Client: The target is a VRR-NUC domain-containing protein from Candidatus Marsarchaeota: MSNYTKGRAREYRVKKKLEEEGALWVVRSYGSHGLFDLTAVFPDGTRLIQVKKDYMSPKERRKLEAFARRLRAKNISVEVWFTSPRLRVERFRGSP

My starting minibinder is: METIEELKESPEVKEVMEEIVKSNGFDEEDEKDMKQIVTAMIKGVYENGLTKEILVKALRLFVE

In silico complex, binder last:
């Protein structure tokens, strides 16, 4: 299984989990240099998500943290989801 | 239905984008990242057969 196909499988797993949690829709970002792999829209807010297997570099982490610190809206969260060994979520100043 | 580019260039979307930038104090680099998020949301609205009104409602959560 290619790295591209494995990456898509991880994103699909996270998308399904977000739908189970009540997302109205979950959208994949394609073909662009973006901070986020998924955008999940909920009735009361939006979660901006990067999906990783088990590691995020300090450089990538700093970029997400910087963007999250600039967001003044209370209903938007910046998150990293790690899929291995278990599904785990880190949130970057998106709440409270 | 409007195309992805037509949604992106619509007055309603442009107006809310301006409000997002202003309310959050985004610089040019933040605005670039936000535009990519908006593009993803437009694609999601288009692919799911949703409306511009739903898109704008979702975008307005970034202002609050």
């Amino acid at each position: 299984m290619s790295n591209y196909t494995k990456g898509r499988a991880r994103e699909y797993r996270v998308k399904k989990k977000l739908e189970e949690e009540g997302a109205l829709w979950v959208v994949r970002s394609y073909g662009s240099h973006g901070l986020f792999d998924l955008t999940a829209v909920f009735p009361d807010g939006t979660r901006l998500i990067q999906v990783k297997k088990d590691y995020m570099s300090p450089k990538e982490r700093r970029k997400l943290e910087a963007f999250a610190r600039r967001l003044r809206a209370k209903n938007i969260s910046v998150e990293v989801w790690f899929t291995s060994p278990r599904l785990r979520v880190e949130r970057f100043r998106g709440s409270p | 239905m409007e195309t992805i580019e037509e949604l992106k260039e619509s007055p309603e979307v442009k107006e809310v984008m301006e409000e997002i930038v202003k309310s959050n104090g985004f610089d040019e680099e933040d605005e670039k990242d936000m535009k990519q998020i908006v593009t993803a949301m437009i694609k999601g609205v288009y692919e799911n057969g949703l409306t511009k009104e739903i898109l704008v409602k979702a975008l307005r959560l970034f202002v609050e």

How does it sit?

Consultant: Binder helices 3 and 4 cover a largely hydrophobic surface, including target W25, V27, L48 and F67. Nearby, binder F26 rests against target F67, R70 and L71. Every structure and outcome here is a computer prediction, with no binding measured.

Client: The first candidate is D27T. Binder D27, in a loop, forms a salt bridge with target R70.

Consultant: The modelled interaction gets stronger, making this the baseline for further swaps. T27 lies against target R70, and binder G25 gains a backbone hydrogen bond to that arginine. A better-seated loop may outweigh the lost charge pair.

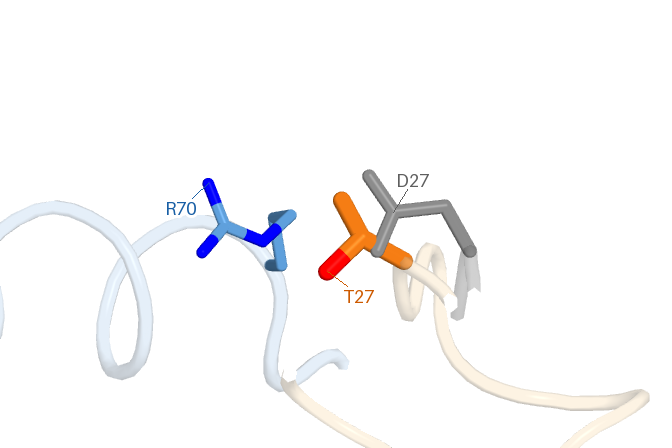
D27T beside target R70, with the old side chain gray, the new one orange and the target blue. Only one of the repeated predictions is pictured each time, with dashes for its possible hydrogen bonds; only those that persist from model to model count as bonds in the text.

Client: What about E64R? The binder's terminal glutamate grazes target R72 and A73.

Consultant: That weakens the modelled interaction, so E64 stays. R64 leans on target R72, and bringing two positive charges together probably carries a cost.

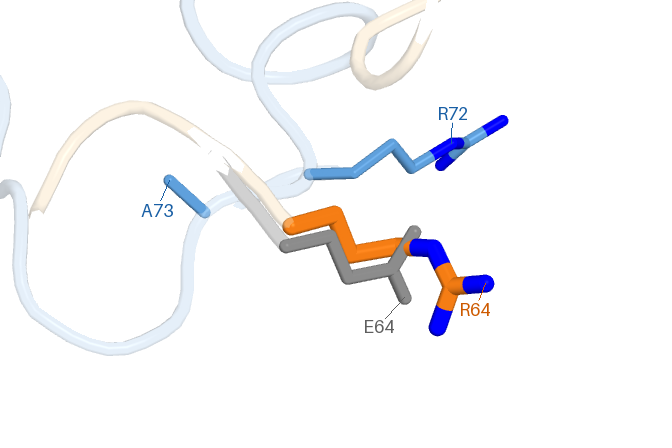
E64R with target R72 and A73.

Client: And A40T/L61M? A40 in helix 3 touches target V27, and L61 in helix 4 touches target G45.

Consultant: The modelled interaction strengthens, and both are kept. T40 retains target V27, adds S29 and hydrogen-bonds to the Y30 backbone, while M61 still meets target G45. Threonine's added bond is a plausible cause, though neither swap is isolated.

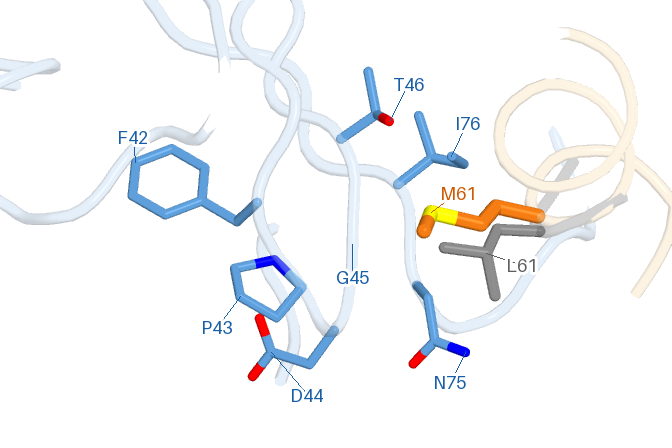
L61M among target residues including D44, G45 and N75.

Client: Next is T39A/E64P. T39 in helix 3 contacts target Y30, and E64 still skims target R72 and A73.

Consultant: Both join the baseline, with a stronger modelled interaction. A39 keeps target Y30, and P64 settles against target R72 and A73. Proline may steady the tail, but either swap could be responsible.

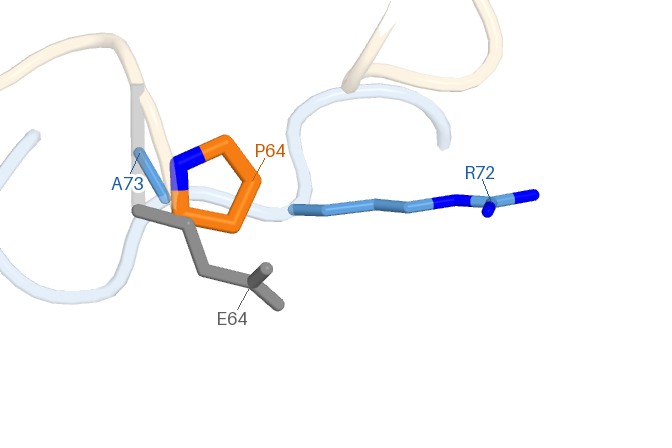
E64P with target R72 and A73.

Client: How about A39P/A58E? A39 touches target Y30, and A58 in helix 4 touches target W25.

Consultant: The modelled interaction gets weaker, and both are dropped. P39 keeps target Y30, while E58 trades target W25 for V41. Proline may strain the helix, or a carboxylate may suit this greasy patch poorly, despite new salt bridges to target K63.

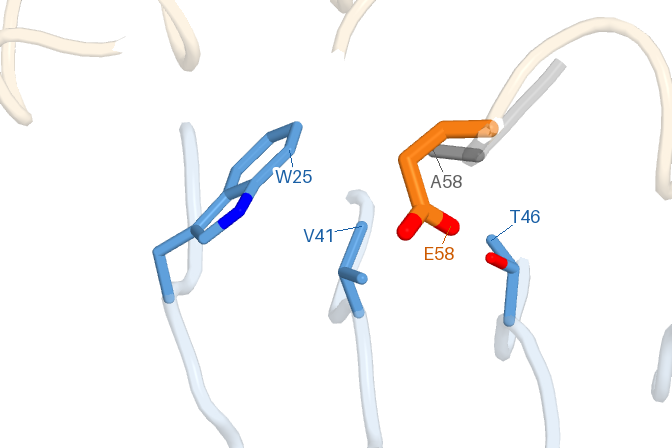
A58E with target W25, V41 and T46.

Client: What does G44A do? This helix 3 glycine only brushes target W25 and V27.

Consultant: It makes the modelled interaction far weaker, so glycine stays. A44 presses on both residues, but binder I37, M41 and K43 lose their respective contacts with target F67, T39 and V27. Even a methyl group seems to wedge the helix away.

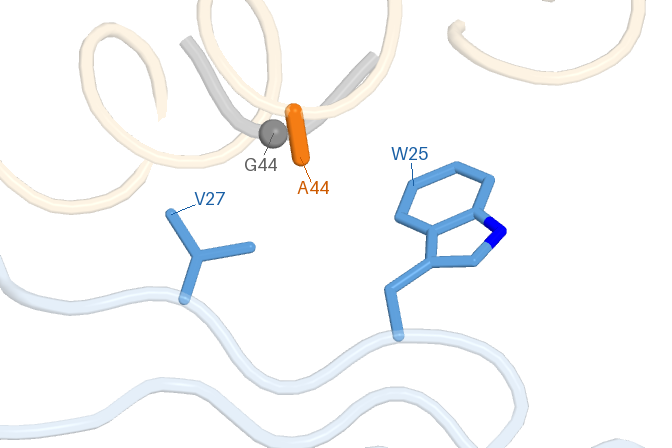
G44A with target W25 and V27.

Client: Consider G25P/I42A/A58L. G25 has that backbone bond to target R70, I42 in helix 3 has no lasting target contact, and A58 meets target W25.

Consultant: This gives a stronger modelled interaction, and all three carry forward. P25 lies against target R70 and R72, L58 meets target W25, and A42 stays clear. Binder I4 and E5 also reach target Y30, and binder E29 pairs with target K63. A stiffer loop or fuller hydrophobic cover could help, but their shares can't be separated.

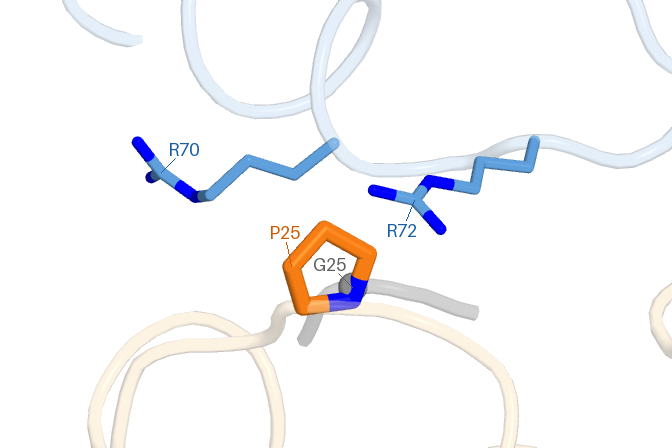
G25P with target R70 and R72.

Client: And E31K/Q36N, both in helix 3? E31 has no regular target partner, while Q36 hydrogen-bonds to the backbone of target Y30 and S32.

Consultant: The modelled interaction is about the same, so the baseline stands. K31 remains uninvolved. N36 keeps the bond to target Y30 and touches G34, perhaps offsetting the loss of S32.

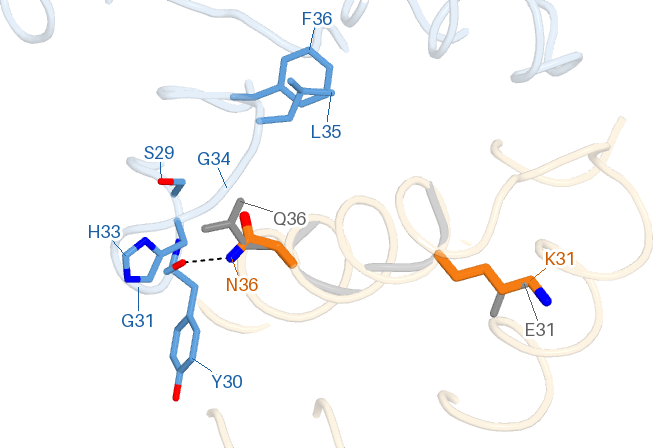
E31K/Q36N with target residues including Y30 and G34.

Client: What of E29Y/A39L? E29 in helix 3 forms the salt bridge with target K63, and A39 touches target Y30.

Consultant: The modelled interaction is much weaker, and neither is kept. The binder can't be placed reliably, so there are no trustworthy contacts to explain why. Lost charge pairing and added bulk are both possibilities.

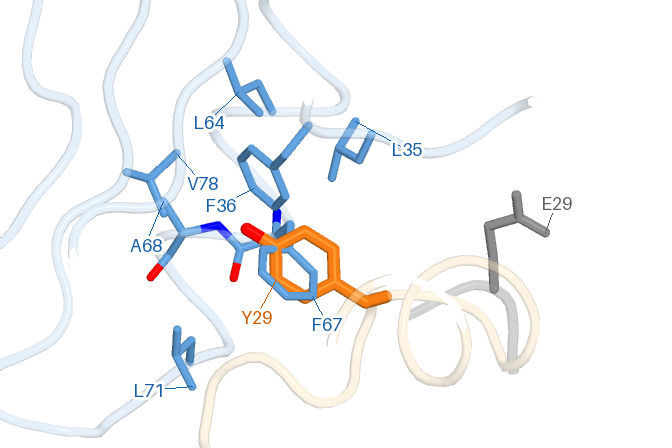
E29Y laid onto the baseline's pose, with target residues including L35, F36 and F67.

Client: Then K22E/L50Q/V63I. Loop residue L50 rests on target W25, while K22 in helix 2 and V63 in the tail make no consistent contact.

Consultant: Little changes in the modelled interaction, and the baseline stays. Q50 hydrogen-bonds to target W25, but binder V45 loses that ring, possibly an even trade. E22 and I63 remain off the interface.

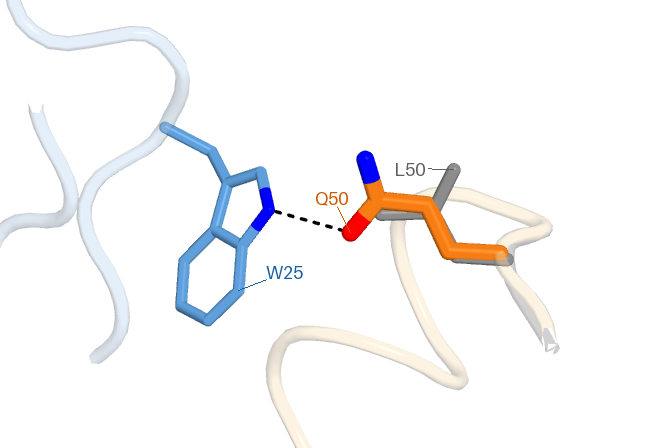
L50Q with target W25.

Client: What about Q36N alone, replacing the glutamine bonded to target Y30 and S32?

Consultant: The modelled interaction holds roughly level, so Q36 remains. The shorter amide still reaches the target Y30 backbone, suggesting the S32 bond adds little.

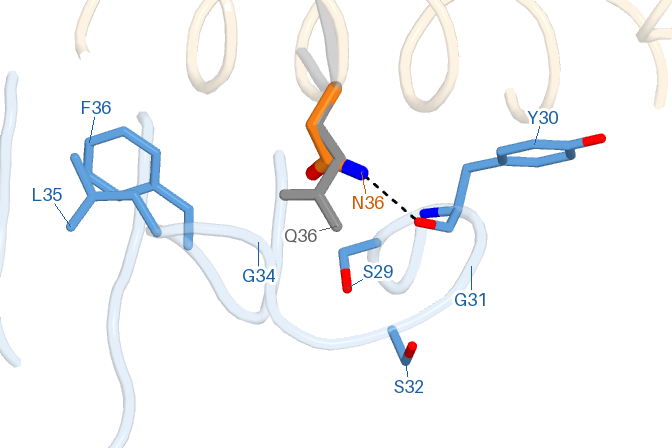
Q36N with target residues including Y30, S32 and G34.

Client: And F26K/Q36S? Loop residue F26 contacts target F67, R70 and L71, and Q36 has those backbone bonds.

Consultant: The modelled interaction weakens sharply, and the pair is discarded. K26 finds no stable partner, S36 only grazes target Y30 and G34, and binder N24, T27 and F62 lose contacts at target R70 or L71. Losing the aromatic anchor is the likelier cause, since position 36 tolerates asparagine, but serine could contribute.

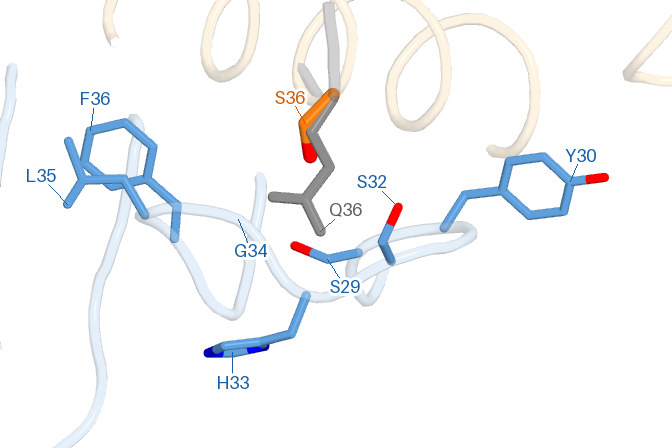
Q36S with target residues including Y30, S32 and G34.

Client: How does L50Q fare by itself, replacing the leucine against target W25?

Consultant: It leaves the modelled interaction essentially unchanged and isn't adopted. Q50 again hydrogen-bonds to target W25, while binder V45 and L58 lose that ring. The polar gain may balance the lost packing.

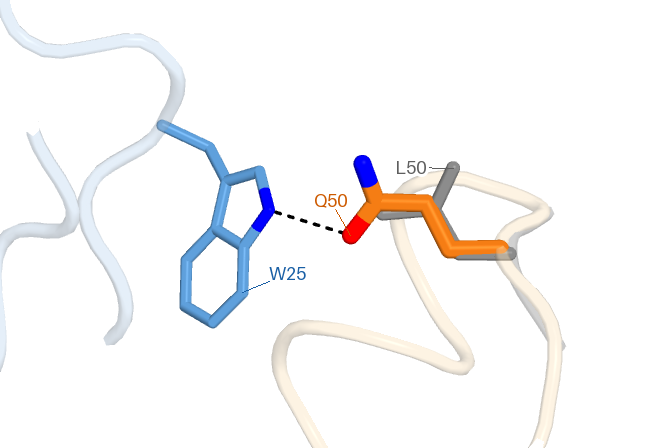
L50Q beside target W25.

Client: What if Q36E puts an acid in place of the amide bonded to target Y30 and S32?

Consultant: The modelled interaction hardly moves, and Q36 stays. E36 touches target G34 without either backbone bond, so those bonds appear dispensable.

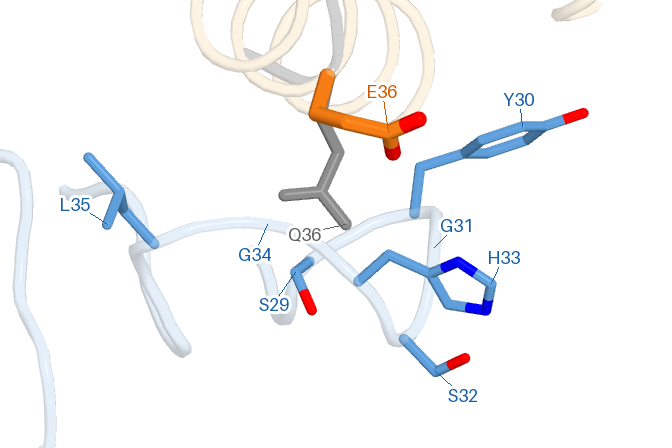
Q36E with target residues including Y30, S32 and G34.

Client: Take K14Q/Q36N/M41L. K14 in helix 2 has no steady partner, Q36 bonds as before, and M41 in helix 3 skims target W25, T39, V41 and T46.

Consultant: With a similar modelled interaction, the baseline holds. L41 sits more firmly on target W25 and T39, N36 bonds to target Y30, and Q14 stays clear. One hydrophobic side chain apparently substitutes for another at 41.

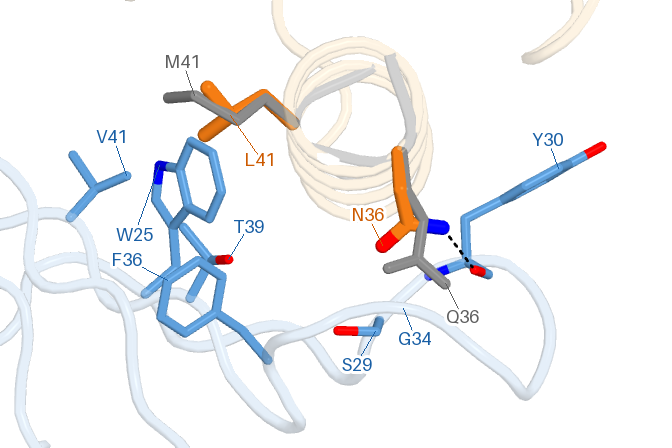
Q36N/M41L with target residues including W25, Y30 and T39.

Client: What about T40Y/P64E? T40 touches target V27 and S29 and bonds to the Y30 backbone, while P64 meets target R72.

Consultant: A far weaker modelled interaction rules the pair out. Y40 retains only target S29, E64 makes glancing contacts, and binder I4, E5 and Q36 lose their links to target Y30. Tyrosine probably crowds that loop, though losing proline may also matter.

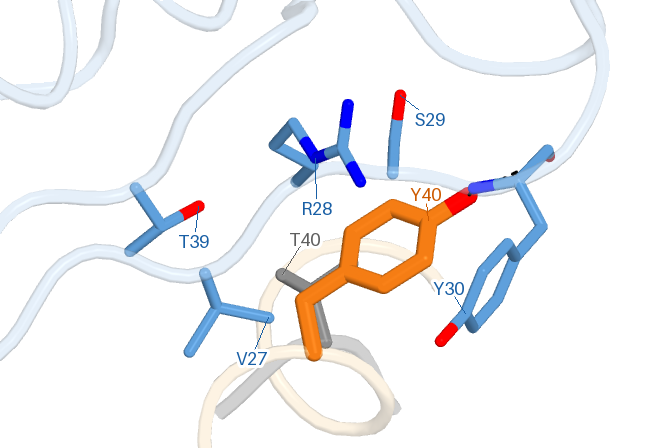
T40Y with target residues including V27, S29 and Y30.

Client: And Q36H/T51S? Q36 bonds to target Y30 and S32, and loop residue T51 has no persistent contact.

Consultant: There is no clear shift in the modelled interaction, so neither is kept. H36 lies against target G34, and S51 stays uninvolved. Position 36 again looks tolerant.

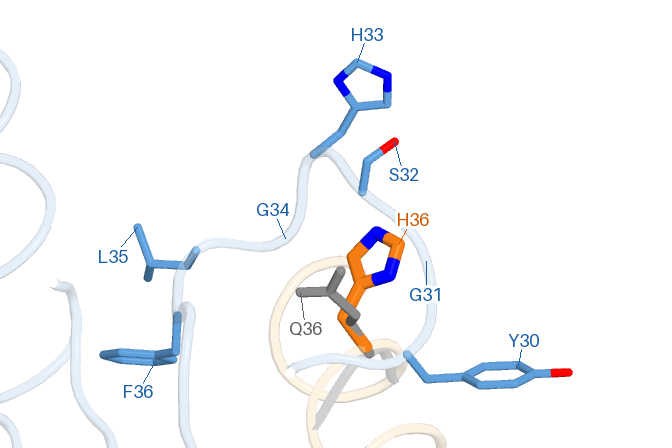
Q36H with target residues including Y30, S32 and G34.

Client: How about E5Q? E5 in helix 1 hydrogen-bonds to target Y30.

Consultant: The modelled interaction is much the same, and E5 stays. Q5 only brushes target Y30, but binder K8 now meets that residue, which may compensate.

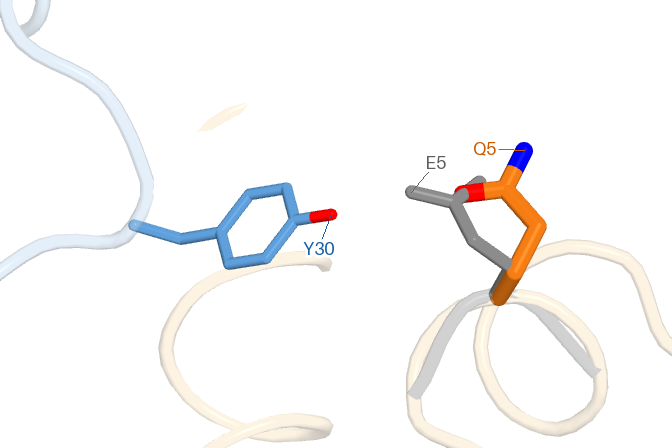
E5Q with target Y30.

Client: Which design comes out best overall?

Consultant: The one carrying G25P/D27T/T39A/A40T/I42A/A58L/L61M/E64P: METIEELKESPEVKEVMEEIVKSNPFTEEDEKDMKQIVATMAKGVYENGLTKEILVKLLRMFVP

Its modelled interaction is far stronger than the starting design's, and its interface is confidently predicted.

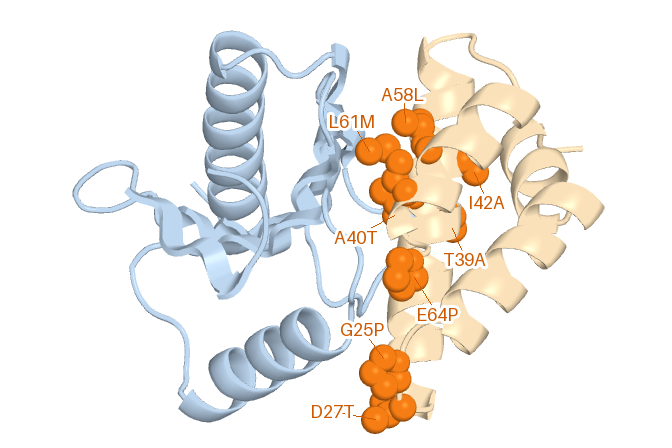
The final complex, with the target pale blue, the binder pale orange and the changed side chains as orange spheres.

Client: So what does this target want from a binder?

Consultant: The predictions favor a hydrophobic centre, with binder F26, I37 and F62 covering target F67, L71 and L48, and binder V45, L50 and L58 around target W25. They favor threonine at binder 27 beside target R70, and glycine at binder 44. Compact A39 and T40 by target Y30, and P25 and P64 by target R72, also appear to suit, although each arrives with other swaps. Binder positions 5, 36, 41 and 50 allow some variation.

The predictions argue against even alanine at binder 44, and against arginine at 64. Less certainly, because the swaps come in pairs, they disfavor lysine replacing F26, tyrosine at 29 or 40, proline or leucine at 39, and glutamate at 58.